# Fitting a helical minibinder to a Rap1a immunity protein domain

How do two helices cover a patch of leucines, methionines and aromatic rings while accommodating the serines and acidic groups around it? That was the problem posed by this site on a Rap1a immunity protein domain-containing protein from Gammaproteobacteria. Nothing was measured: the structures were computed, and every verdict on binding came from a prediction about the interface.

The target sequence: MRQLFKWISAVMVGVLLSSTSFAQTKHPDYSPQIKESFLSGCILDPELTNYCHCIINDLPNHLSEKAFGRASEALMRGEMTAETEGVAKSISRCLPEVPETLMQPQ

The starting 79-residue binder: QKIKRRFQRLIRRLLRLIKKGGGNNKAEQELLQLLAQFIFNFYDFNRKQEKGEKHQEEEEEELEKIMEKLEKKVEKILQ

Structure prediction before any mutation:
């Protein structure tokens, strides 16, 4: 009888440890300083204001702030990495925030 | 100031091309990467200007070279 309880306890501990593999949903929001610097450079046209805000607020879904820094350096070198693809995902996802007037030819 | 207007025109062109691209996943991904490169190069240029660095002419020349390189890549995609 005592040995059955020993085996039951070991199984319970193993199951609890296995539960720790659930994935995270988001990275933390970026610092105000990073967001301000990005927005000041991204908003080249006042009509892009909403687009640029969408991008910097979506980026934490794909990249930590540290990874954003690495992706920025890679993009400036013209390199394609998994982290620069994360930036491209936010750029693509936020396309609806571009005003229709900018999307028209002429 | 001239550089800013050149960036505005180019970004508008890229956004139109991405919308018009019509499901070519490879070409769309290349255009999205180019758009990212444009945005982040101007972000870096602007960040350096905010620090008051006195290398402004050299940085503008570097940015212009990068813009020309990226514009050529856009033209290759459009052929």

The binder met the target through its first and second helices. Each candidate carried substitutions in the binder and was compared with the reference, the best design up to that point. Only an improvement was carried forward.

## 1. Arg16Pro + Ala36Lys

Arg16Pro + Ala36Lys was predicted to weaken binding greatly, and no reliable complex emerged. In helix 1, Arg16 had hydrogen-bonded to the backbone of target Leu102; in helix 2, Ala36 had rested against target Leu75. Proline disrupts helices, and lysine brought bulk and charge to a nonpolar contact, so either could have been responsible.

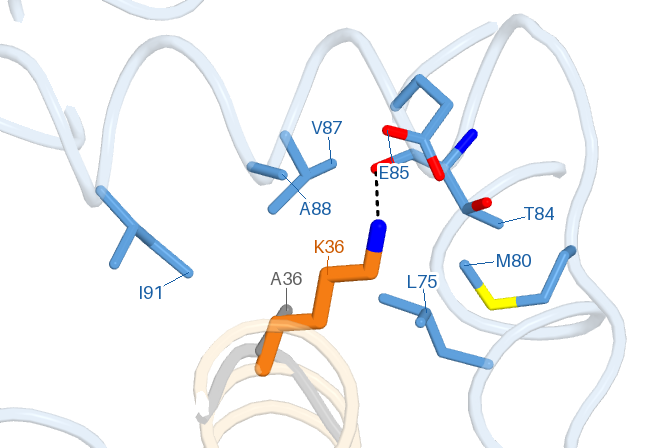
Ala36Lys near target Leu75, Val87 and Ile91, with the old side chain gray, the new one orange and target residues blue. These views use one predicted model apiece and draw its polar contacts as dashes; a bond that most other predictions lack is treated as absent in the text.

## 2. Ile18Phe + Lys19Trp

With Ile18Phe + Lys19Trp, the binder was far less likely to bind, by the model, and its placement was uncertain. On helix 1, Ile18 had only grazed target Leu95, while Lys19 lay against target Met103. Two large rings may have been too much for this edge.

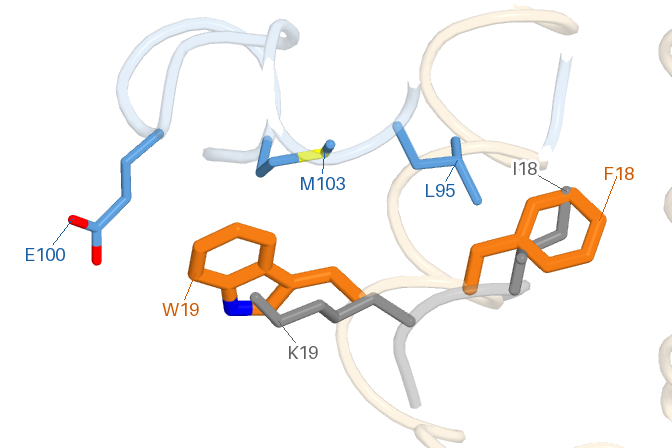
Lys19Trp and Ile18Phe beside target Leu95, Glu100 and Met103.

## 3. Arg12Lys + Leu35Val

The predicted effect of Arg12Lys + Leu35Val was negative. Lysine kept the salt bridge from helix 1 to target Asp45, and valine on helix 2 still reached target Ile91. The contacts offered no clear explanation, although valine is smaller than leucine and less suited to helices.

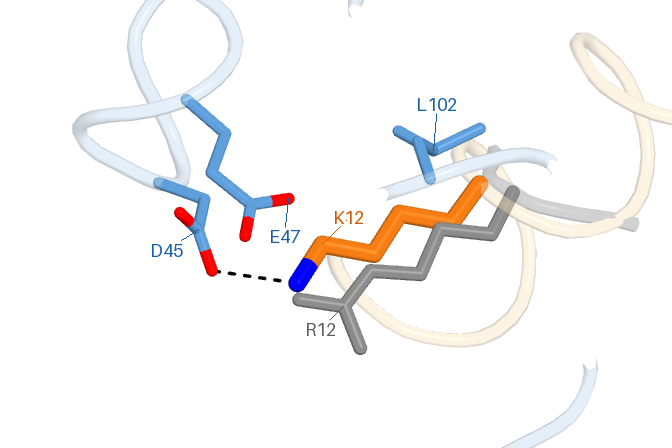
Arg12Lys with target Asp45, Glu47 and Leu102.

## 4. Ile11Val + Phe42Glu + Asp44Asn + Glu50Phe

Ile11Val + Phe42Glu + Asp44Asn + Glu50Phe was predicted to bind worse. On helix 2, glutamate lost the contact that Phe42 had made with target Leu44, and Phe50 could not replace a hydrogen bond to target Ser40. Those losses may have outweighed a new hydrogen bond from Asn44 to target Ser72. Position 11 was marginal with either side chain.

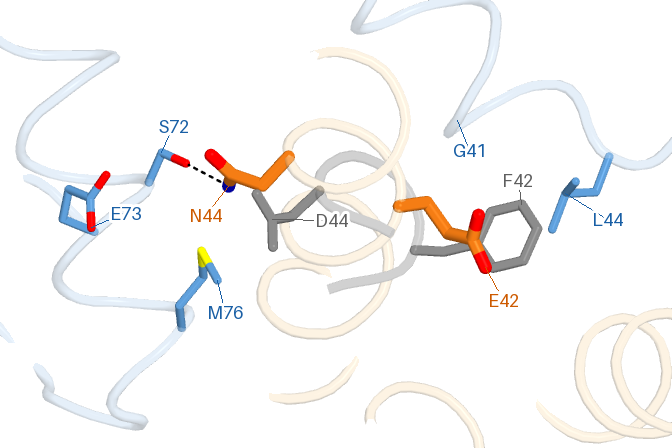
Phe42Glu and Asp44Asn near target Gly41, Leu44, Ser72 and Met76.

## 5. Leu32Glu + Ile39Lys

Leu32Glu + Ile39Lys had a strongly negative predicted effect, leaving no dependable binding arrangement. Along helix 2, Leu32 had touched target Ser92, and Ile39 had nestled against target Phe38 and Cys42. Charges are costly to remove from water, which probably counted against them on this face.

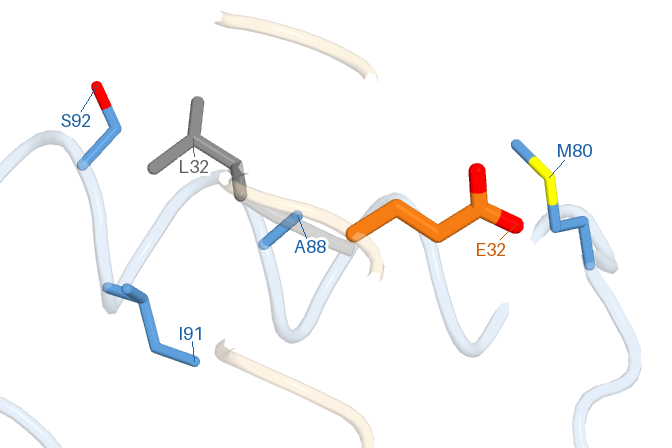
Leu32Glu, overlaid on the earlier design's pose, near target Ala88, Ile91 and Ser92.

## 6. Leu32Asn + Phe40Trp

For Leu32Asn + Phe40Trp, the model predicted much worse binding and could not settle on a complex. Phe40, midway along helix 2, had occupied a pocket lined by target Phe38, Phe68, Ser72, Leu75 and Val87. Tryptophan may have overfilled it, though making position 32 polar could also have hurt.

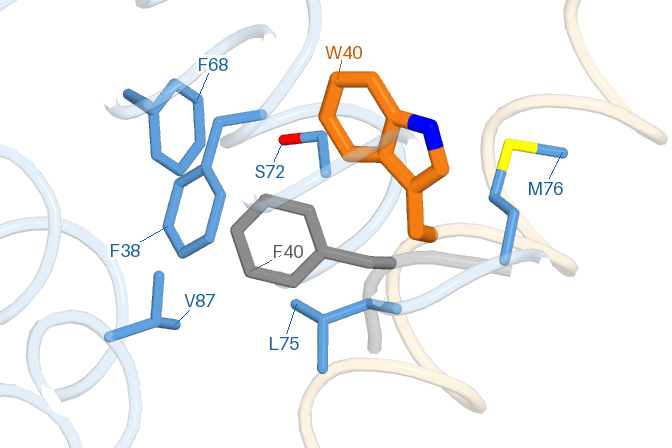
Phe40Trp among target Phe38, Phe68, Ser72, Leu75 and Val87.

## 7. Leu15Phe + Ile66Ala

Leu15Phe + Ile66Ala was predicted to strengthen binding and became the reference. On helix 1, Leu15 had touched target Tyr51 and Val98; phenylalanine kept both and added Leu48, Leu95 and Met103. The broader ring plausibly filled this hydrophobic hollow better. Position 66, in helix 3, made no lasting target contact, though an indirect contribution remained possible.

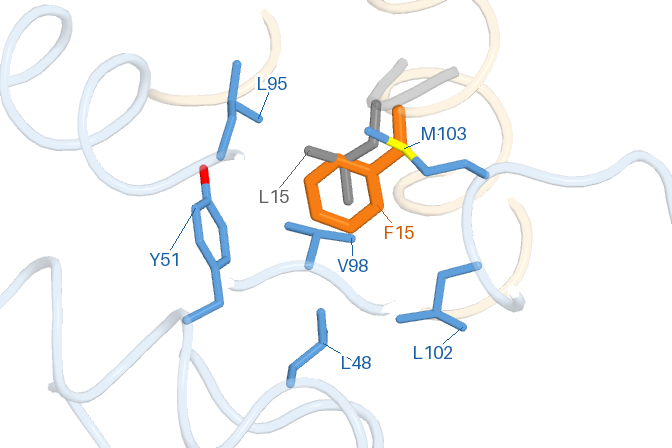
Leu15Phe among target Leu48, Tyr51, Leu95, Val98 and Met103.

## 8. Arg12Lys + Glu50Asp

Arg12Lys + Glu50Asp made the binder less likely to bind, by the model. This time Lys12 lost the salt bridge to target Asp45. Glu50 hydrogen-bonded to target Ser37 in the new reference, but aspartate scarcely reached it. Both shorter side chains thus gave up a polar link, a possible reason for the decline.

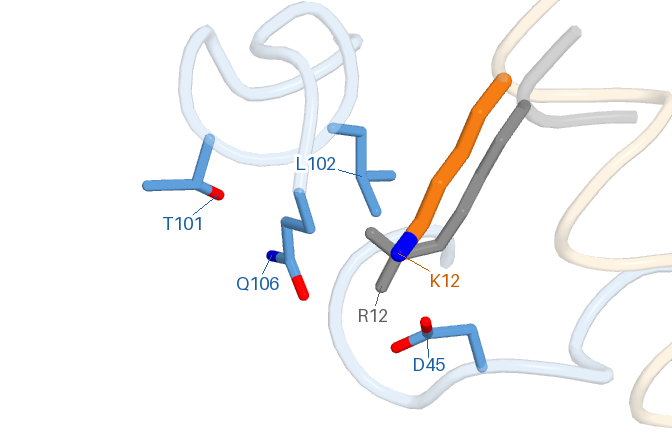
Arg12Lys near target Asp45, Thr101 and Leu102.

## 9. Phe15Leu + Ala36Gly + Phe42Ala + Glu50Met

Phe15Leu + Ala36Gly + Phe42Ala + Glu50Met was predicted to weaken binding. Leu15 no longer reached target Leu95 or Met103, Gly36 only brushed target Leu75, and Ala42 lost target Leu44. Met50 also gave up the hydrogen bond to target Ser37. The interface apparently suffered from thinner packing, but no single loss could be blamed.

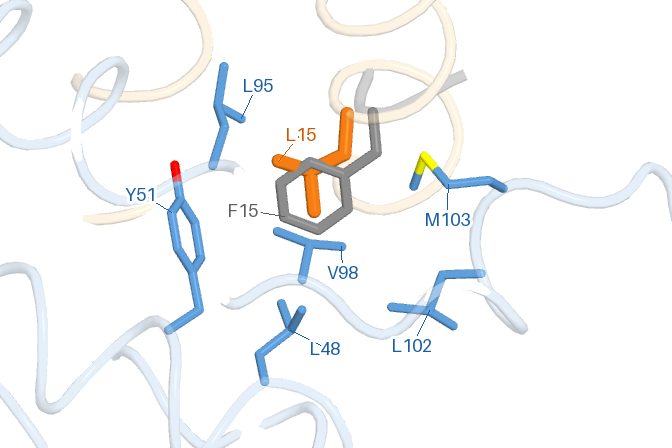
Phe15Leu with target Leu48, Tyr51, Leu95, Val98 and Met103.

## 10. Lys4Asn + Tyr43Phe

A large negative effect was predicted for Lys4Asn + Tyr43Phe. Near the start of helix 1, asparagine lost the contact lysine had made with target Leu44. On helix 2, removing the tyrosine hydroxyl preserved contacts with target Ser37 and Phe38 but not Phe68, and binder Glu50 lost its hydrogen bond. Even a hydroxyl may have helped seat this helix.

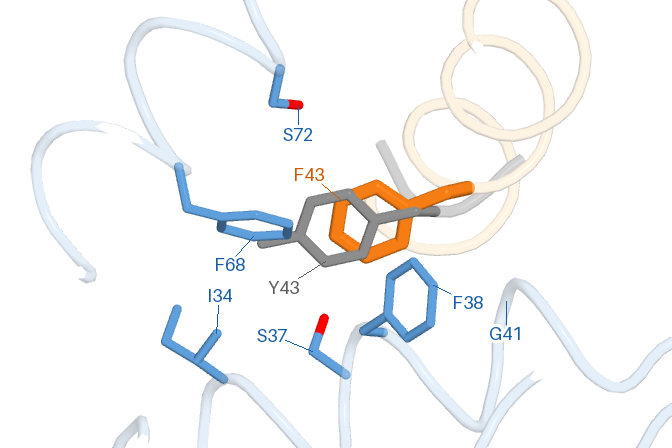
Tyr43Phe beside target Ser37, Phe38 and Phe68.

## 11. Gln33Thr + Phe40Leu

Gln33Thr + Phe40Leu was predicted to bind much worse. Leu40 fell short of target Phe38 and Val87, suggesting an underfilled pocket. Earlier in helix 2, Thr33 stayed against target Met80 but lacked glutamine's hydrogen bond to target Thr84. Neither a larger nor a smaller residue at 40 had fared well, although both came with a second substitution.

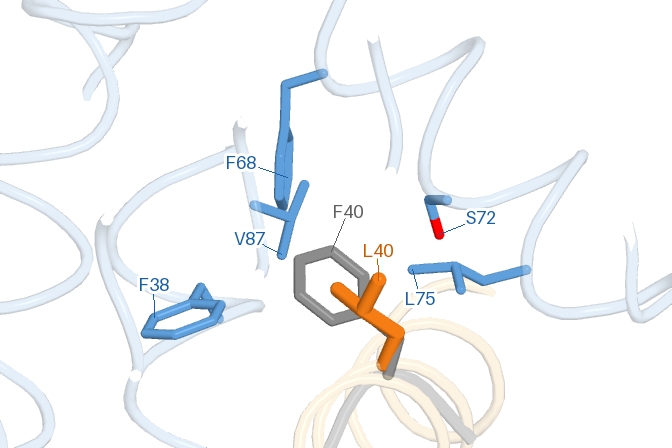
Phe40Leu among target Phe38, Phe68, Ser72, Leu75 and Val87.

## 12. Ala36Glu + Ile39Asp

Ala36Glu + Ile39Asp left the binder far less likely to bind, by the model, with no trustworthy docking position. Ala36 had faced target Leu75, and Ile39 had touched target Phe38, Cys42 and Ile91. That surface offered carboxylates little compensation for leaving water. Charge of either sign now looked ill-suited to both positions.

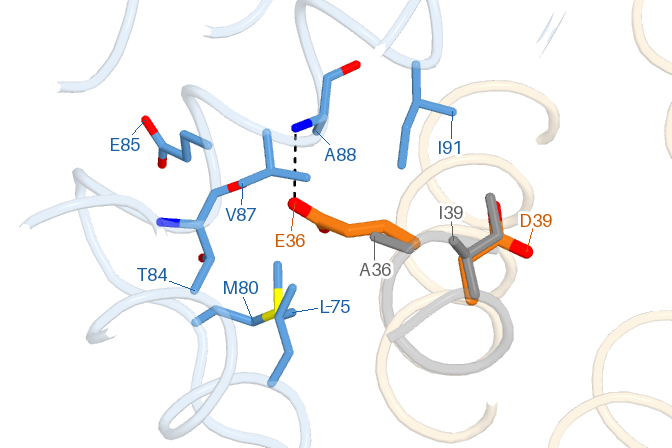
Ala36Glu and Ile39Asp near target Leu75, Val87 and Ile91.

## 13. Arg12Leu + Tyr43Thr

Arg12Leu + Tyr43Thr was predicted to weaken binding sharply, and the complex could not be modelled with confidence. Leucine could not reproduce the salt bridge from Arg12 to target Asp45. Threonine was probably too small to cover target Ser37, Phe38 and Phe68 as Tyr43 had.

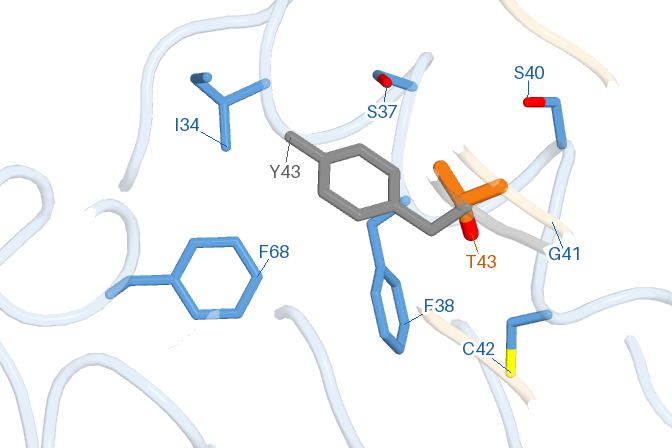
Arg12Leu's partner substitution, Tyr43Thr, near target Ser37, Phe38 and Phe68.

## 14. Leu32Asp + Glu50Tyr

The predicted effect of Leu32Asp + Glu50Tyr was strongly negative. Asp32 traded leucine's packing against target Ser92 for a hydrogen bond to it, while Tyr50 lost the bond to target Ser37. As with glutamate and asparagine, a polar group at 32 may have been a poor exchange for nonpolar surface.

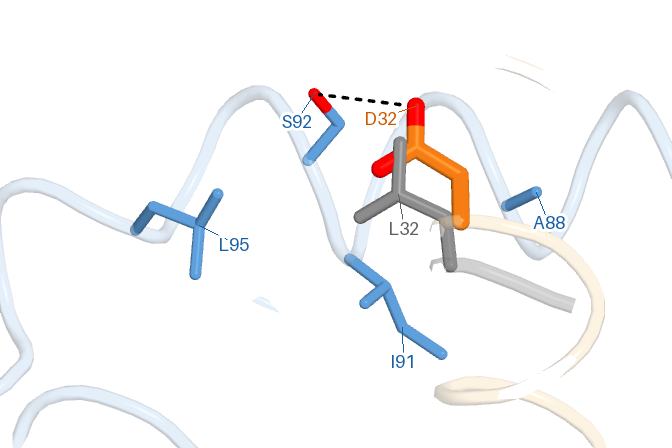
Leu32Asp beside target Ala88, Ile91 and Ser92.

## 15. Gln33Leu + Ala36Val + Phe42Leu + Glu50Asp

Much worse binding was predicted for Gln33Leu + Ala36Val + Phe42Leu + Glu50Asp, and no convincing complex formed. Branched valine may have crowded target Leu75 where alanine had fitted. However, Leu33 also removed the group bonded to target Thr84, Leu42 removed the ring beside target Leu44, and Asp50 shortened the reach toward target Ser37.

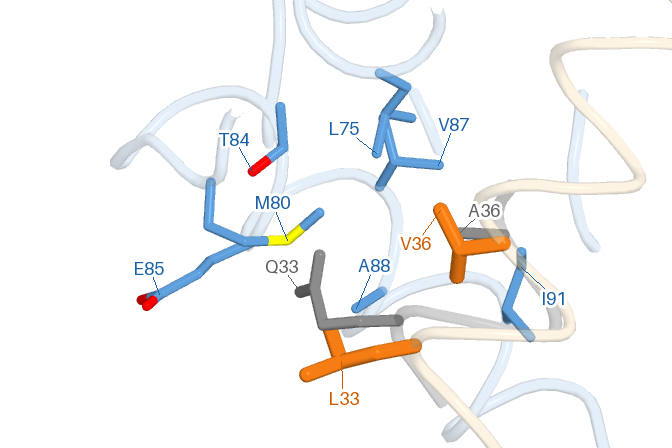
Ala36Val and Gln33Leu near target Leu75, Met80 and Thr84.

## 16. Lys19Arg + Gln33Asn + Phe42Tyr + Glu50Lys

Lys19Arg + Gln33Asn + Phe42Tyr + Glu50Lys was predicted to bind better, and all four substitutions entered the reference. Arg19 preserved a salt bridge that Lys19 had by then formed with target Glu100, and Tyr42 kept a ring against target Gly41 and Leu44. Lys50 hydrogen-bonded to target Ser40 instead of Ser37, and binder Asn46 bonded to Ser40 too. Asn33 still touched target Met80 but lost the bond to Thr84, so that bond appeared dispensable. The contacts did not single out a source of the gain.

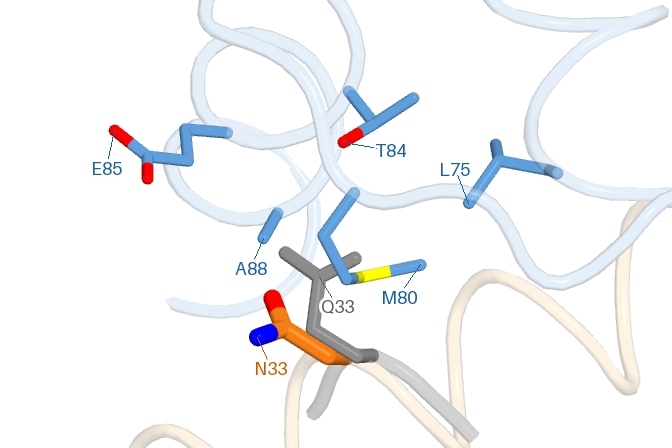
Gln33Asn near target Leu75, Met80 and Thr84.

## 17. Gln8Leu + Leu32Ile

Gln8Leu + Leu32Ile had a positive predicted effect and became the reference. On helix 1, Leu8 replaced a hydrogen bond to the backbone of target Leu44 with packing against Leu44 and Asp45. Ile32 kept target Ser92 and added Ala88. Meanwhile, binder Arg12 exchanged its salt bridge for hydrogen bonds to the backbone of target Thr101, Leu102 and Gln104. Either the added packing or this rearrangement could have helped.

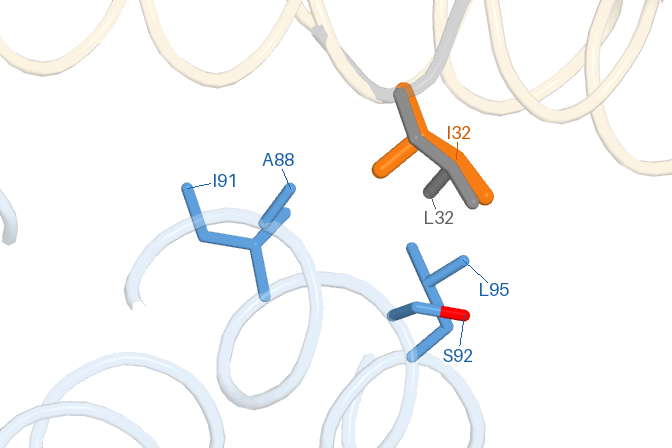
Leu32Ile beside target Ala88, Ile91 and Ser92.

## What the predictions favored

The best design combined the substitutions of candidates 7, 16 and 17. It had a confidently modelled interface and was predicted to bind far better than the start.

Its sequence: QKIKRRFLRLIRRLFRLIRKGGGNNKAEQELINLLAQFIFNYYDFNRKQKKGEKHQEEEEEELEKAMEKLEKKVEKILQ

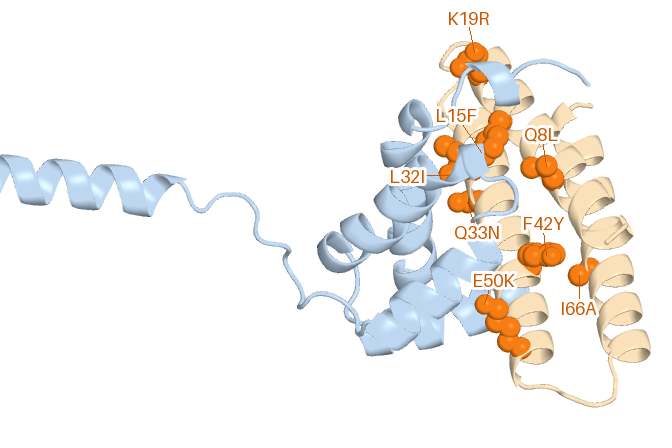
The final complex, with the target pale blue, the binder pale orange and side chains that differ from the start as orange spheres.

Because substitutions always came in groups, each preference was an inference. The predictions favored an aromatic core: binder Phe15 in the hollow around target Tyr51, Phe40 in the pocket by target Phe68 and Leu75, Tyr43 over target Phe38, and a ring at 42 against target Leu44. They favored aliphatic side chains at binder positions 8, 32, 35 and 39, and alanine at 36.

Around that core, the preference was for long polar side chains: binder Arg12 toward the target backbone near Leu102, a positive charge at 19 for target Glu100, and a hydrogen-bonding group at 50 able to reach a target serine. The changes to avoid, by these predictions, were charge at 36 or 39, polarity at 32, resizing 36 or 40, and removing the rings that covered the target's hydrophobic surface.